Interviewer: The surface covered here is a patch of helix, strand and loop on RaiA, the ribosome-associated translation inhibitor, from Lentisphaerota. The binder is a nanobody, and residues are numbered sequentially along each chain as shown.
Target sequence: MSVTISVKNGNISETLKEYAQNKAAKLIEDFPRITTVTIVLDMQKTRSKAEIIVRAKQTDIEADAETYDMYESVDTIIEKAYAQLKKQHDKITEHRKA
Starting nanobody: EVQLVESGGGLVQAGDSLRLSCTASGRILSSYPMAWFRQAPGKEREFVSVIYSKYGVTDYADSVRGRFSISADSAKNTVYLQMNSLKPEDTAVYYCAVTSPRVDISELRTENVLHWGQGTQVTVSS
What does the patch look like, and how does the nanobody meet it?

Designer: It mixes aromatic, polar and acidic groups. The target offers Tyr19, Tyr68 and Tyr71, the acids Asp69, Glu72 and Asp75, and a polar stretch around Asn11 to Thr15. On the binder, CDR2 supplies Tyr52, Tyr55, Val57 and Asp59, while CDR3 supplies Arg102 and Asp104. The structures are computed models, and each shift in binding is likewise a prediction, not a measurement.

Interviewer: The first round is Y55L/S106Y. What do the old residues do?

Designer: Binder Tyr55 lies against the target's Tyr19, Tyr71, Glu72 and Asp75, while Ser106 only grazes Ser13. The pair is expected to reduce affinity sharply, so the starting design remains the running best. No reliable placement emerges for either new side chain. Leucine is greasy but has no aromatic ring, which may matter between two tyrosines, though tyrosine at 106 could share the blame.

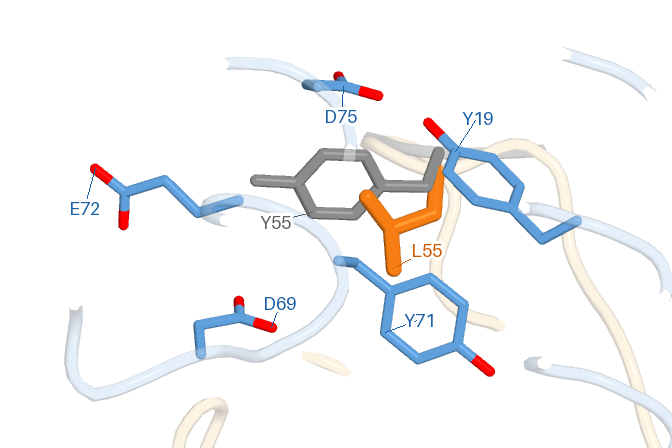
Y55L, laid onto the earlier design's pose, with the old side chain gray, the new one orange and target residues Tyr19, Asp69, Tyr71, Glu72 and Asp75 blue. Throughout, dashed lines are the polar contacts of just the one model drawn; a bond that most other predictions lack is treated as absent in the text.

Interviewer: Next, Y55T/R102L, again on the starting design?

Designer: Yes. Tyr55 has the contacts just described, and the binder's Arg102 rests on the target's Tyr68. Together, these substitutions are predicted to cost a great deal of affinity, and the running best stands. Neither replacement is placed with confidence. Threonine is small and non-aromatic and leucine lacks arginine's charge, but the round cannot separate the two losses.

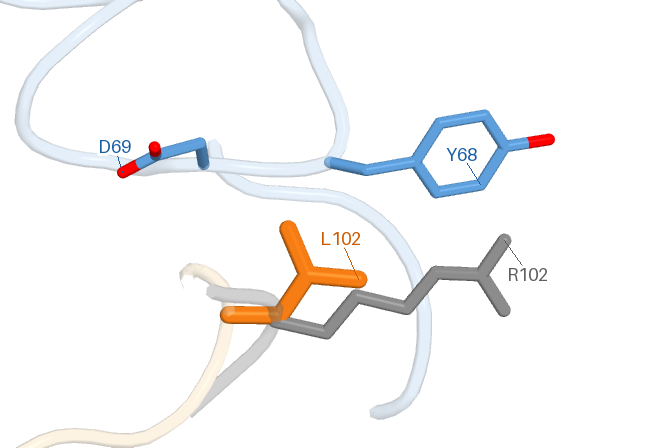
R102L, laid onto the earlier design's pose, near target residues Tyr68 and Asp69.

Interviewer: Then a single substitution, I105V. What is at stake there?

Designer: On paper, little: Ile105 makes only light contact with the target's Tyr71. Yet the change is expected to reduce affinity greatly, and it is not carried forward. The valine has no dependable modelled position. It is slightly smaller and still greasy, so the contacts do not explain so large a drop.

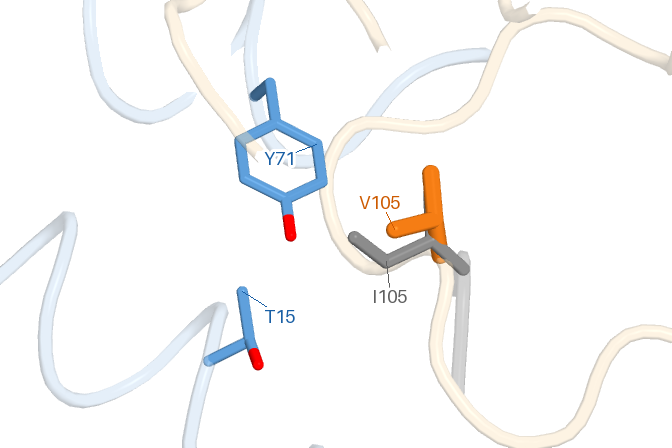
I105V, laid onto the earlier design's pose, near target residues Thr15 and Tyr71.

Interviewer: What about D104T?

Designer: Asp104 hydrogen-bonds to both the backbone and the side chain of the target's Ser13, and packs against that residue too. Replacing it is predicted to weaken binding severely, leaving the running best as it was. The threonine's contacts cannot be read with confidence. It is still polar but carries no negative charge, so the charge itself probably counts here.

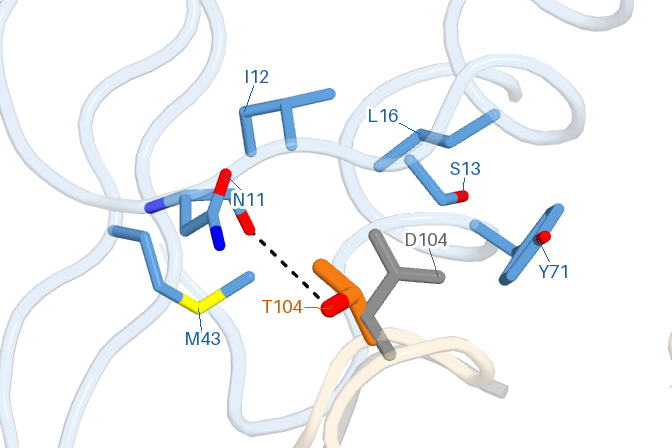
D104T near target residues Asn11, Ile12, Ser13, Leu16, Met43 and Tyr71.

Interviewer: Y55M comes back to CDR2, this time alone.

Designer: The tyrosine being replaced is the one set against Tyr19, Tyr71, Glu72 and Asp75. Methionine is expected to reduce affinity by a wide margin, so the starting design is kept. Its pose is not trustworthy enough to list contacts. Methionine is long, flexible and greasy, which suggests that hydrophobic bulk does not replace the aromatic ring.

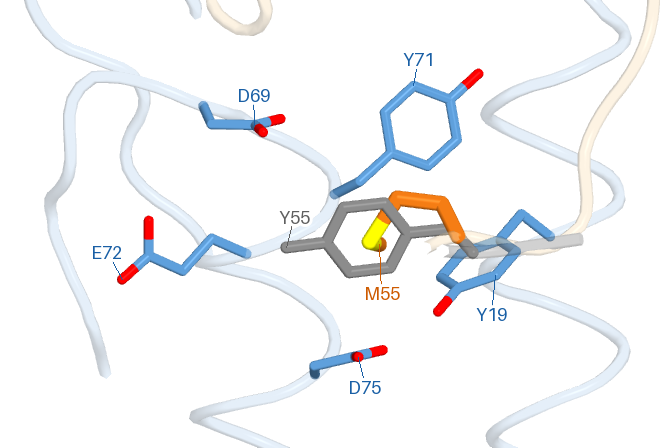
Y55M, laid onto the earlier design's pose, near target residues Tyr19, Asp69, Tyr71, Glu72 and Asp75.

Interviewer: S53A/E107N touches two new positions. What are they doing?

Designer: Ser53 has no steady contact with the target, and Glu107 just reaches Asn11. This pair is expected to enhance affinity and becomes the running best. Neither alanine nor asparagine gains a steady contact of its own, so the contacts leave the improvement unexplained. Removing glutamate's negative charge may help, but the two substitutions are not tested apart.

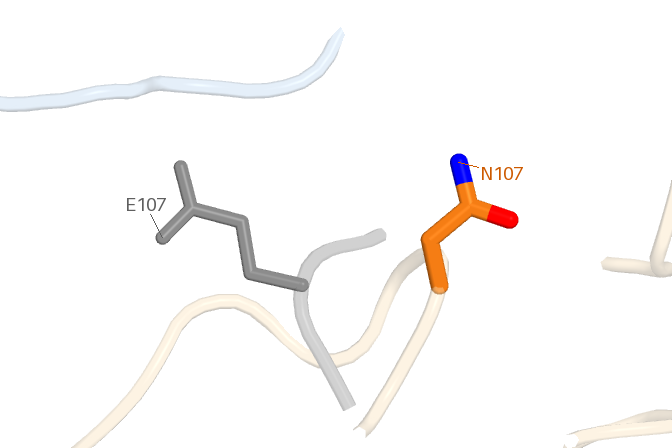
E107N, with the old binder laid onto the new pose and no target residue close enough to be drawn.

Interviewer: On that new background, D59S/R102I?

Designer: Asp59 hydrogen-bonds to the target's Thr15, and Arg102 packs against Tyr68. The double substitution is expected to reduce affinity, plainly though not drastically, and is set aside. Neither new side chain has a confident position. Both replacements remove a charge, which may be the common problem, but the cost cannot be divided between them.

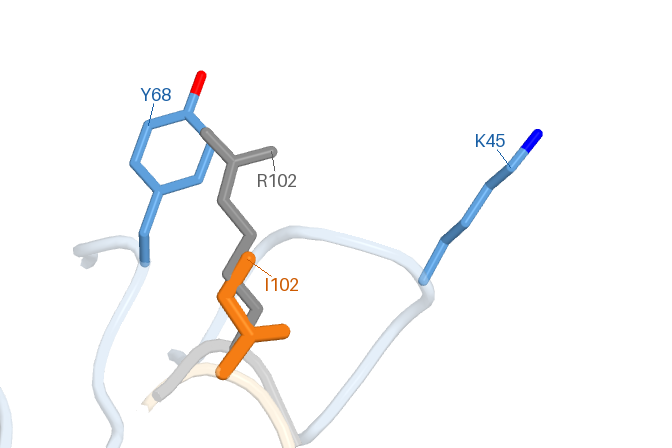
R102I near target residues Lys45 and Tyr68.

Interviewer: R102K/D104P keeps a positive charge at 102. What are the old contacts?

Designer: Arg102 sits on Tyr68. Asp104 keeps its hydrogen bonds to Ser13 and, in the running best, also packs against the target's Leu16 and Met43. The prediction is a large loss of affinity, so nothing changes in the running best. No reliable contacts can be given for lysine or proline. Proline's side chain can neither carry the charge nor form aspartate's hydrogen bonds, a likely factor, while lysine's share stays unknown.

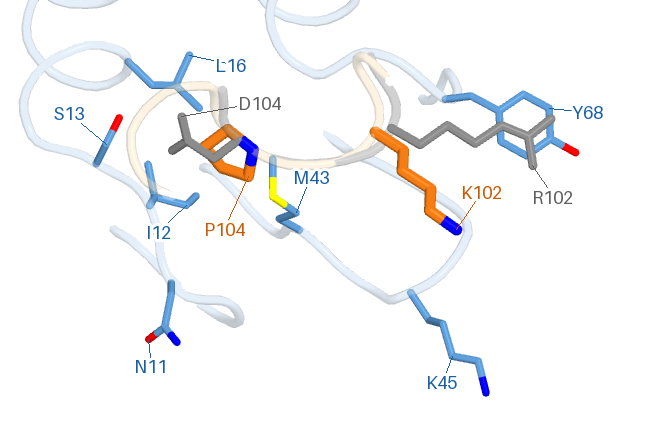
D104P and R102K, laid onto the earlier design's pose, near target residues Asn11, Ile12, Ser13, Leu16, Met43, Lys45 and Tyr68.

Interviewer: Y52F removes just one hydroxyl. What does that hydroxyl's residue touch?

Designer: Tyr52 hydrogen-bonds to the target's Asp69 and packs on Asp69 and Tyr71. Phenylalanine is expected to reduce affinity heavily, and the running best is retained. Its modelled placement is uncertain. Since the ring is kept and only the hydroxyl goes, the likeliest loss is the polar link to Asp69.

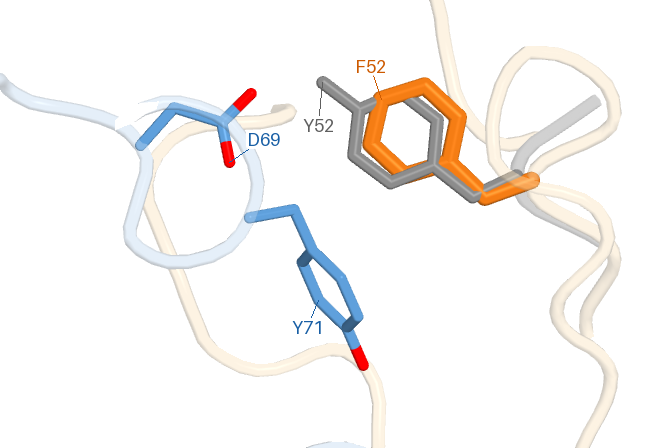
Y52F near target residues Asp69 and Tyr71.

Interviewer: P101I/I105V brings valine back at 105, with a partner.

Designer: In the running best, Pro101 packs on the target's Asp69 and Ile105 on Tyr71. The combination is expected to enhance affinity, and it is carried forward. Isoleucine and valine keep those same contacts, so the contact list does not show why. Valine alone did badly on the starting design, but the background has since changed, so isoleucine cannot be given the credit outright.

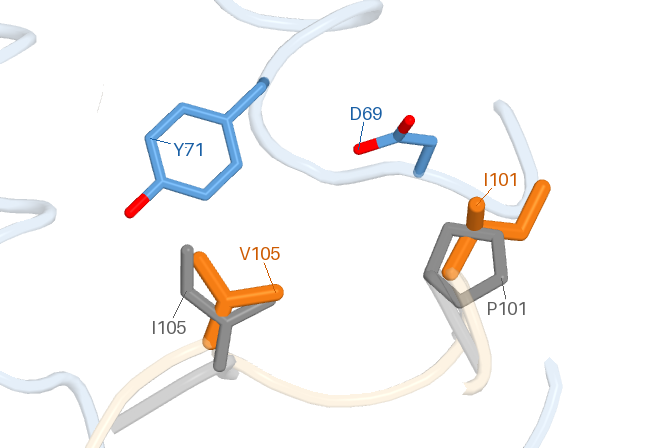
P101I and I105V near target residues Asp69 and Tyr71.

Interviewer: And S106G?

Designer: Ser106 makes only slight contact with the target's Ser13 and Thr15. Glycine in its place is predicted to improve affinity, making this the running best. The faint contacts remain, and the neighbouring Asn107 now hydrogen-bonds to the backbone of Asn11. Glycine has no side chain, so it may give the loop the freedom to settle that way.

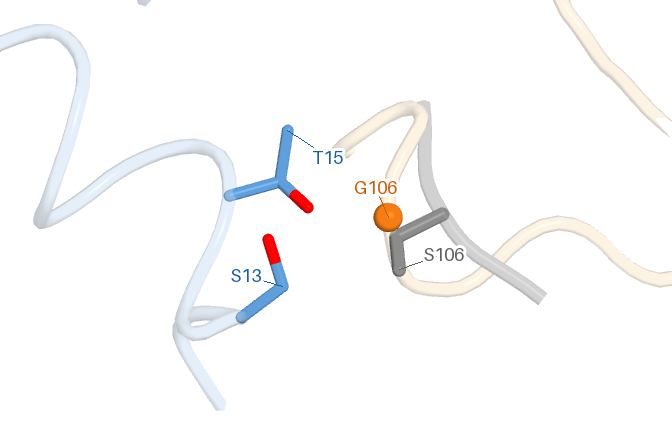
S106G near target residues Ser13 and Thr15.

Interviewer: Y55P/G106D changes that glycine and the CDR2 tyrosine together.

Designer: Tyr55 still lies on Tyr19, Tyr71, Glu72 and Asp75, and Gly106 lightly meets Ser13 and Thr15. The pair is expected to diminish affinity drastically and is dropped. Neither proline nor aspartate is confidently placed. Losing the aromatic ring fits the result, but the new charge at 106 may contribute.

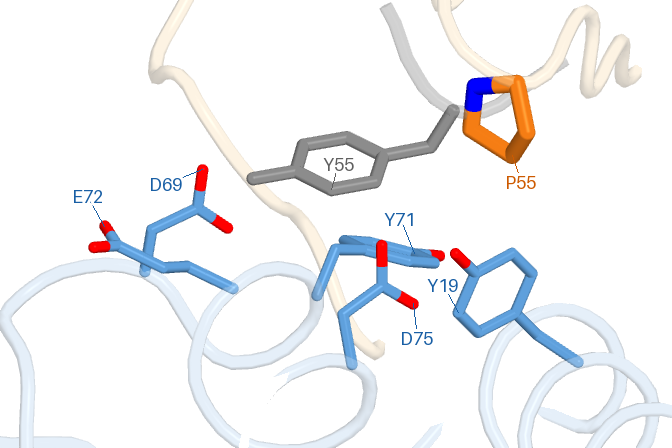
Y55P, laid onto the earlier design's pose, near target residues Tyr19, Asp69, Tyr71, Glu72 and Asp75.

Interviewer: D104L/V105S swaps the character of two neighbours. What do they hold?

Designer: Asp104 bonds to Ser13 and packs on Ser13, Leu16 and Met43, while Val105 packs on Tyr71. Exchanging both is predicted to hurt affinity badly, and the running best stays put. The new contacts are unresolved. Leucine cannot replace aspartate's charge or hydrogen bonds, a probable part of the loss; serine's part is unclear.

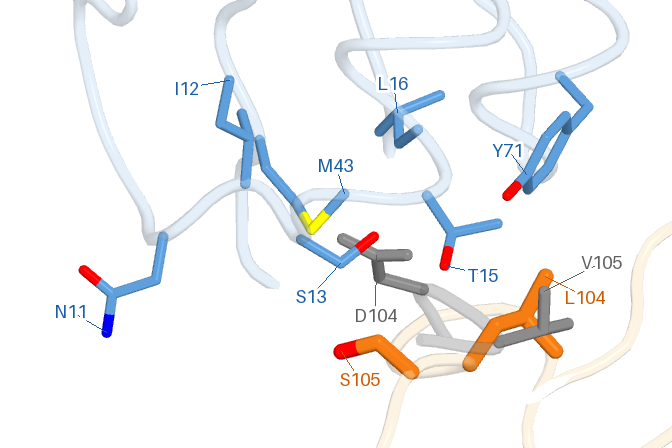
D104L and V105S near target residues Asn11, Ile12, Ser13, Thr15, Leu16, Met43 and Tyr71.

Interviewer: With so many acids nearby, what happens with Y55R/V105L?

Designer: The old tyrosine covers Tyr19, Tyr71, Glu72 and Asp75, and the old valine covers Tyr71. Despite the apparent charge match, affinity is expected to fall steeply, so the pair is rejected. Arg55 forms salt bridges with Asp69, Glu72 and Asp75 and still packs on Tyr19, Tyr71 and Glu72. Leu105 stays on Tyr71 and adds a hydrogen bond from its own backbone. Those contacts do not account for the loss; the missing aromatic ring is one possibility.

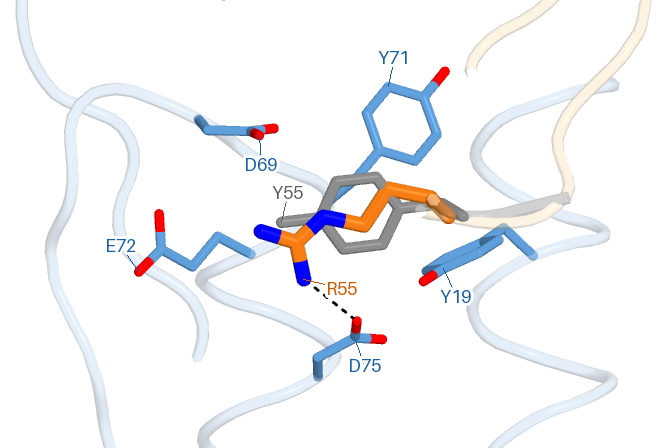
Y55R near target residues Tyr19, Asp69, Tyr71, Glu72 and Asp75.

Interviewer: I101L looks like a subtle substitution.

Designer: Ile101 packs on the target's Asp69. Leucine is expected to reduce affinity, a clear step down, and the isoleucine stays. The new side chain rests on Tyr68 instead. The two residues match in size and greasiness, so their different branching, and the shifted contact, may be what matters.

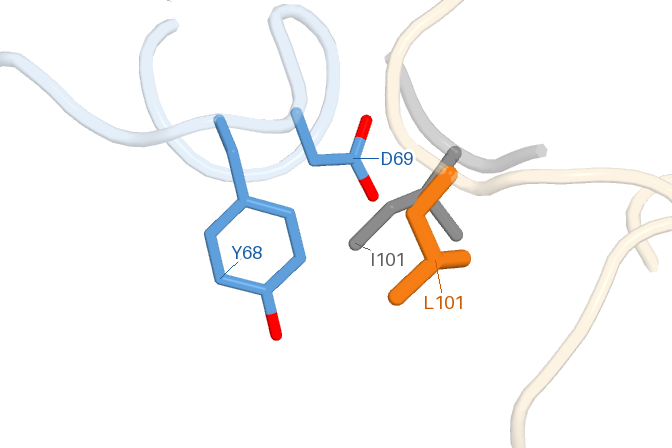
I101L near target residues Tyr68 and Asp69.

Interviewer: And R102D/G106F?

Designer: Arg102 packs on Tyr68, and Gly106 touches Ser13 and Thr15 only faintly. The forecast is a severe reduction in affinity, and the running best is unchanged. Asp102 scarcely meets Tyr68. Phe106 does pack on Ser13, but Asn107 loses its hydrogen bond to the backbone of Asn11. Reversed charge at 102 and bulk at 106 are both plausible causes, and they are not separated.

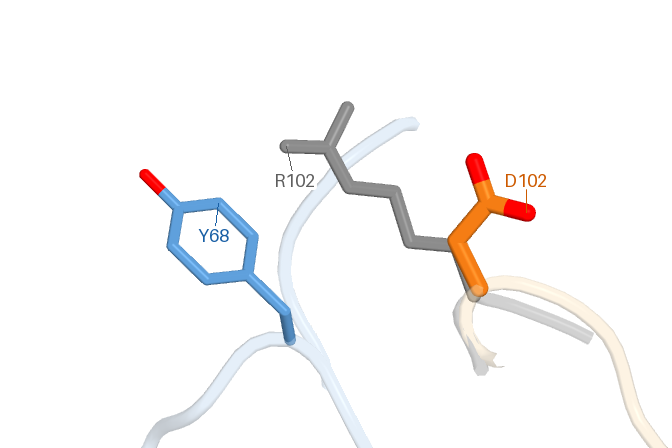
R102D near target residue Tyr68.

Interviewer: Where does that leave the design?

Designer: The overall best is the design from the S106G round, which carries S53A, E107N, P101I, I105V and S106G. It is expected to have far greater affinity than the start, with moderate confidence in its modelled interface.
Final nanobody: EVQLVESGGGLVQAGDSLRLSCTASGRILSSYPMAWFRQAPGKEREFVSVIYAKYGVTDYADSVRGRFSISADSAKNTVYLQMNSLKPEDTAVYYCAVTSIRVDVGNLRTENVLHWGQGTQVTVSS

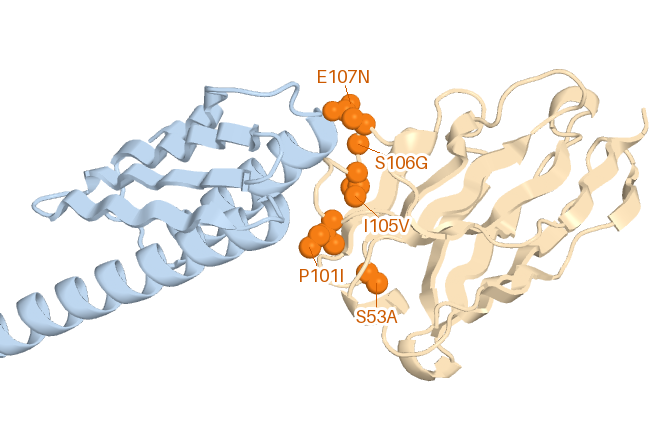
The whole final complex, with the target pale blue, the binder pale orange and the side chains that differ from the start shown as orange spheres.

Interviewer: What, then, does this target want from a binder?

Designer: The predictions favor an aromatic, hydroxyl-bearing CDR2. Keep Tyr55 against Tyr19 and Tyr71: leucine, threonine, methionine, proline and arginine all fare much worse, though only methionine is tested alone. Keep Tyr52 too, since phenylalanine loses the hydroxyl that can reach Asp69.

In CDR3, they favor an acid at 104 for Ser13; threonine alone fails there, and proline and leucine fail in company. Isoleucine suits 101 better than leucine does. Valine works at 105 in the final background, but not in the original one. Glycine at 106 beats serine and goes with the Asn107 bond to Asn11; the larger residues tried there all belong to losing pairs.

Arg102 on Tyr68 and Asp59 on Thr15 look worth keeping, more tentatively, because neither is ever changed alone. Above all, avoid trading the aromatic ring at 55 for grease or charge, and avoid giving up the acid at 104. New contacts, even salt bridges, do not guarantee a better predicted binder.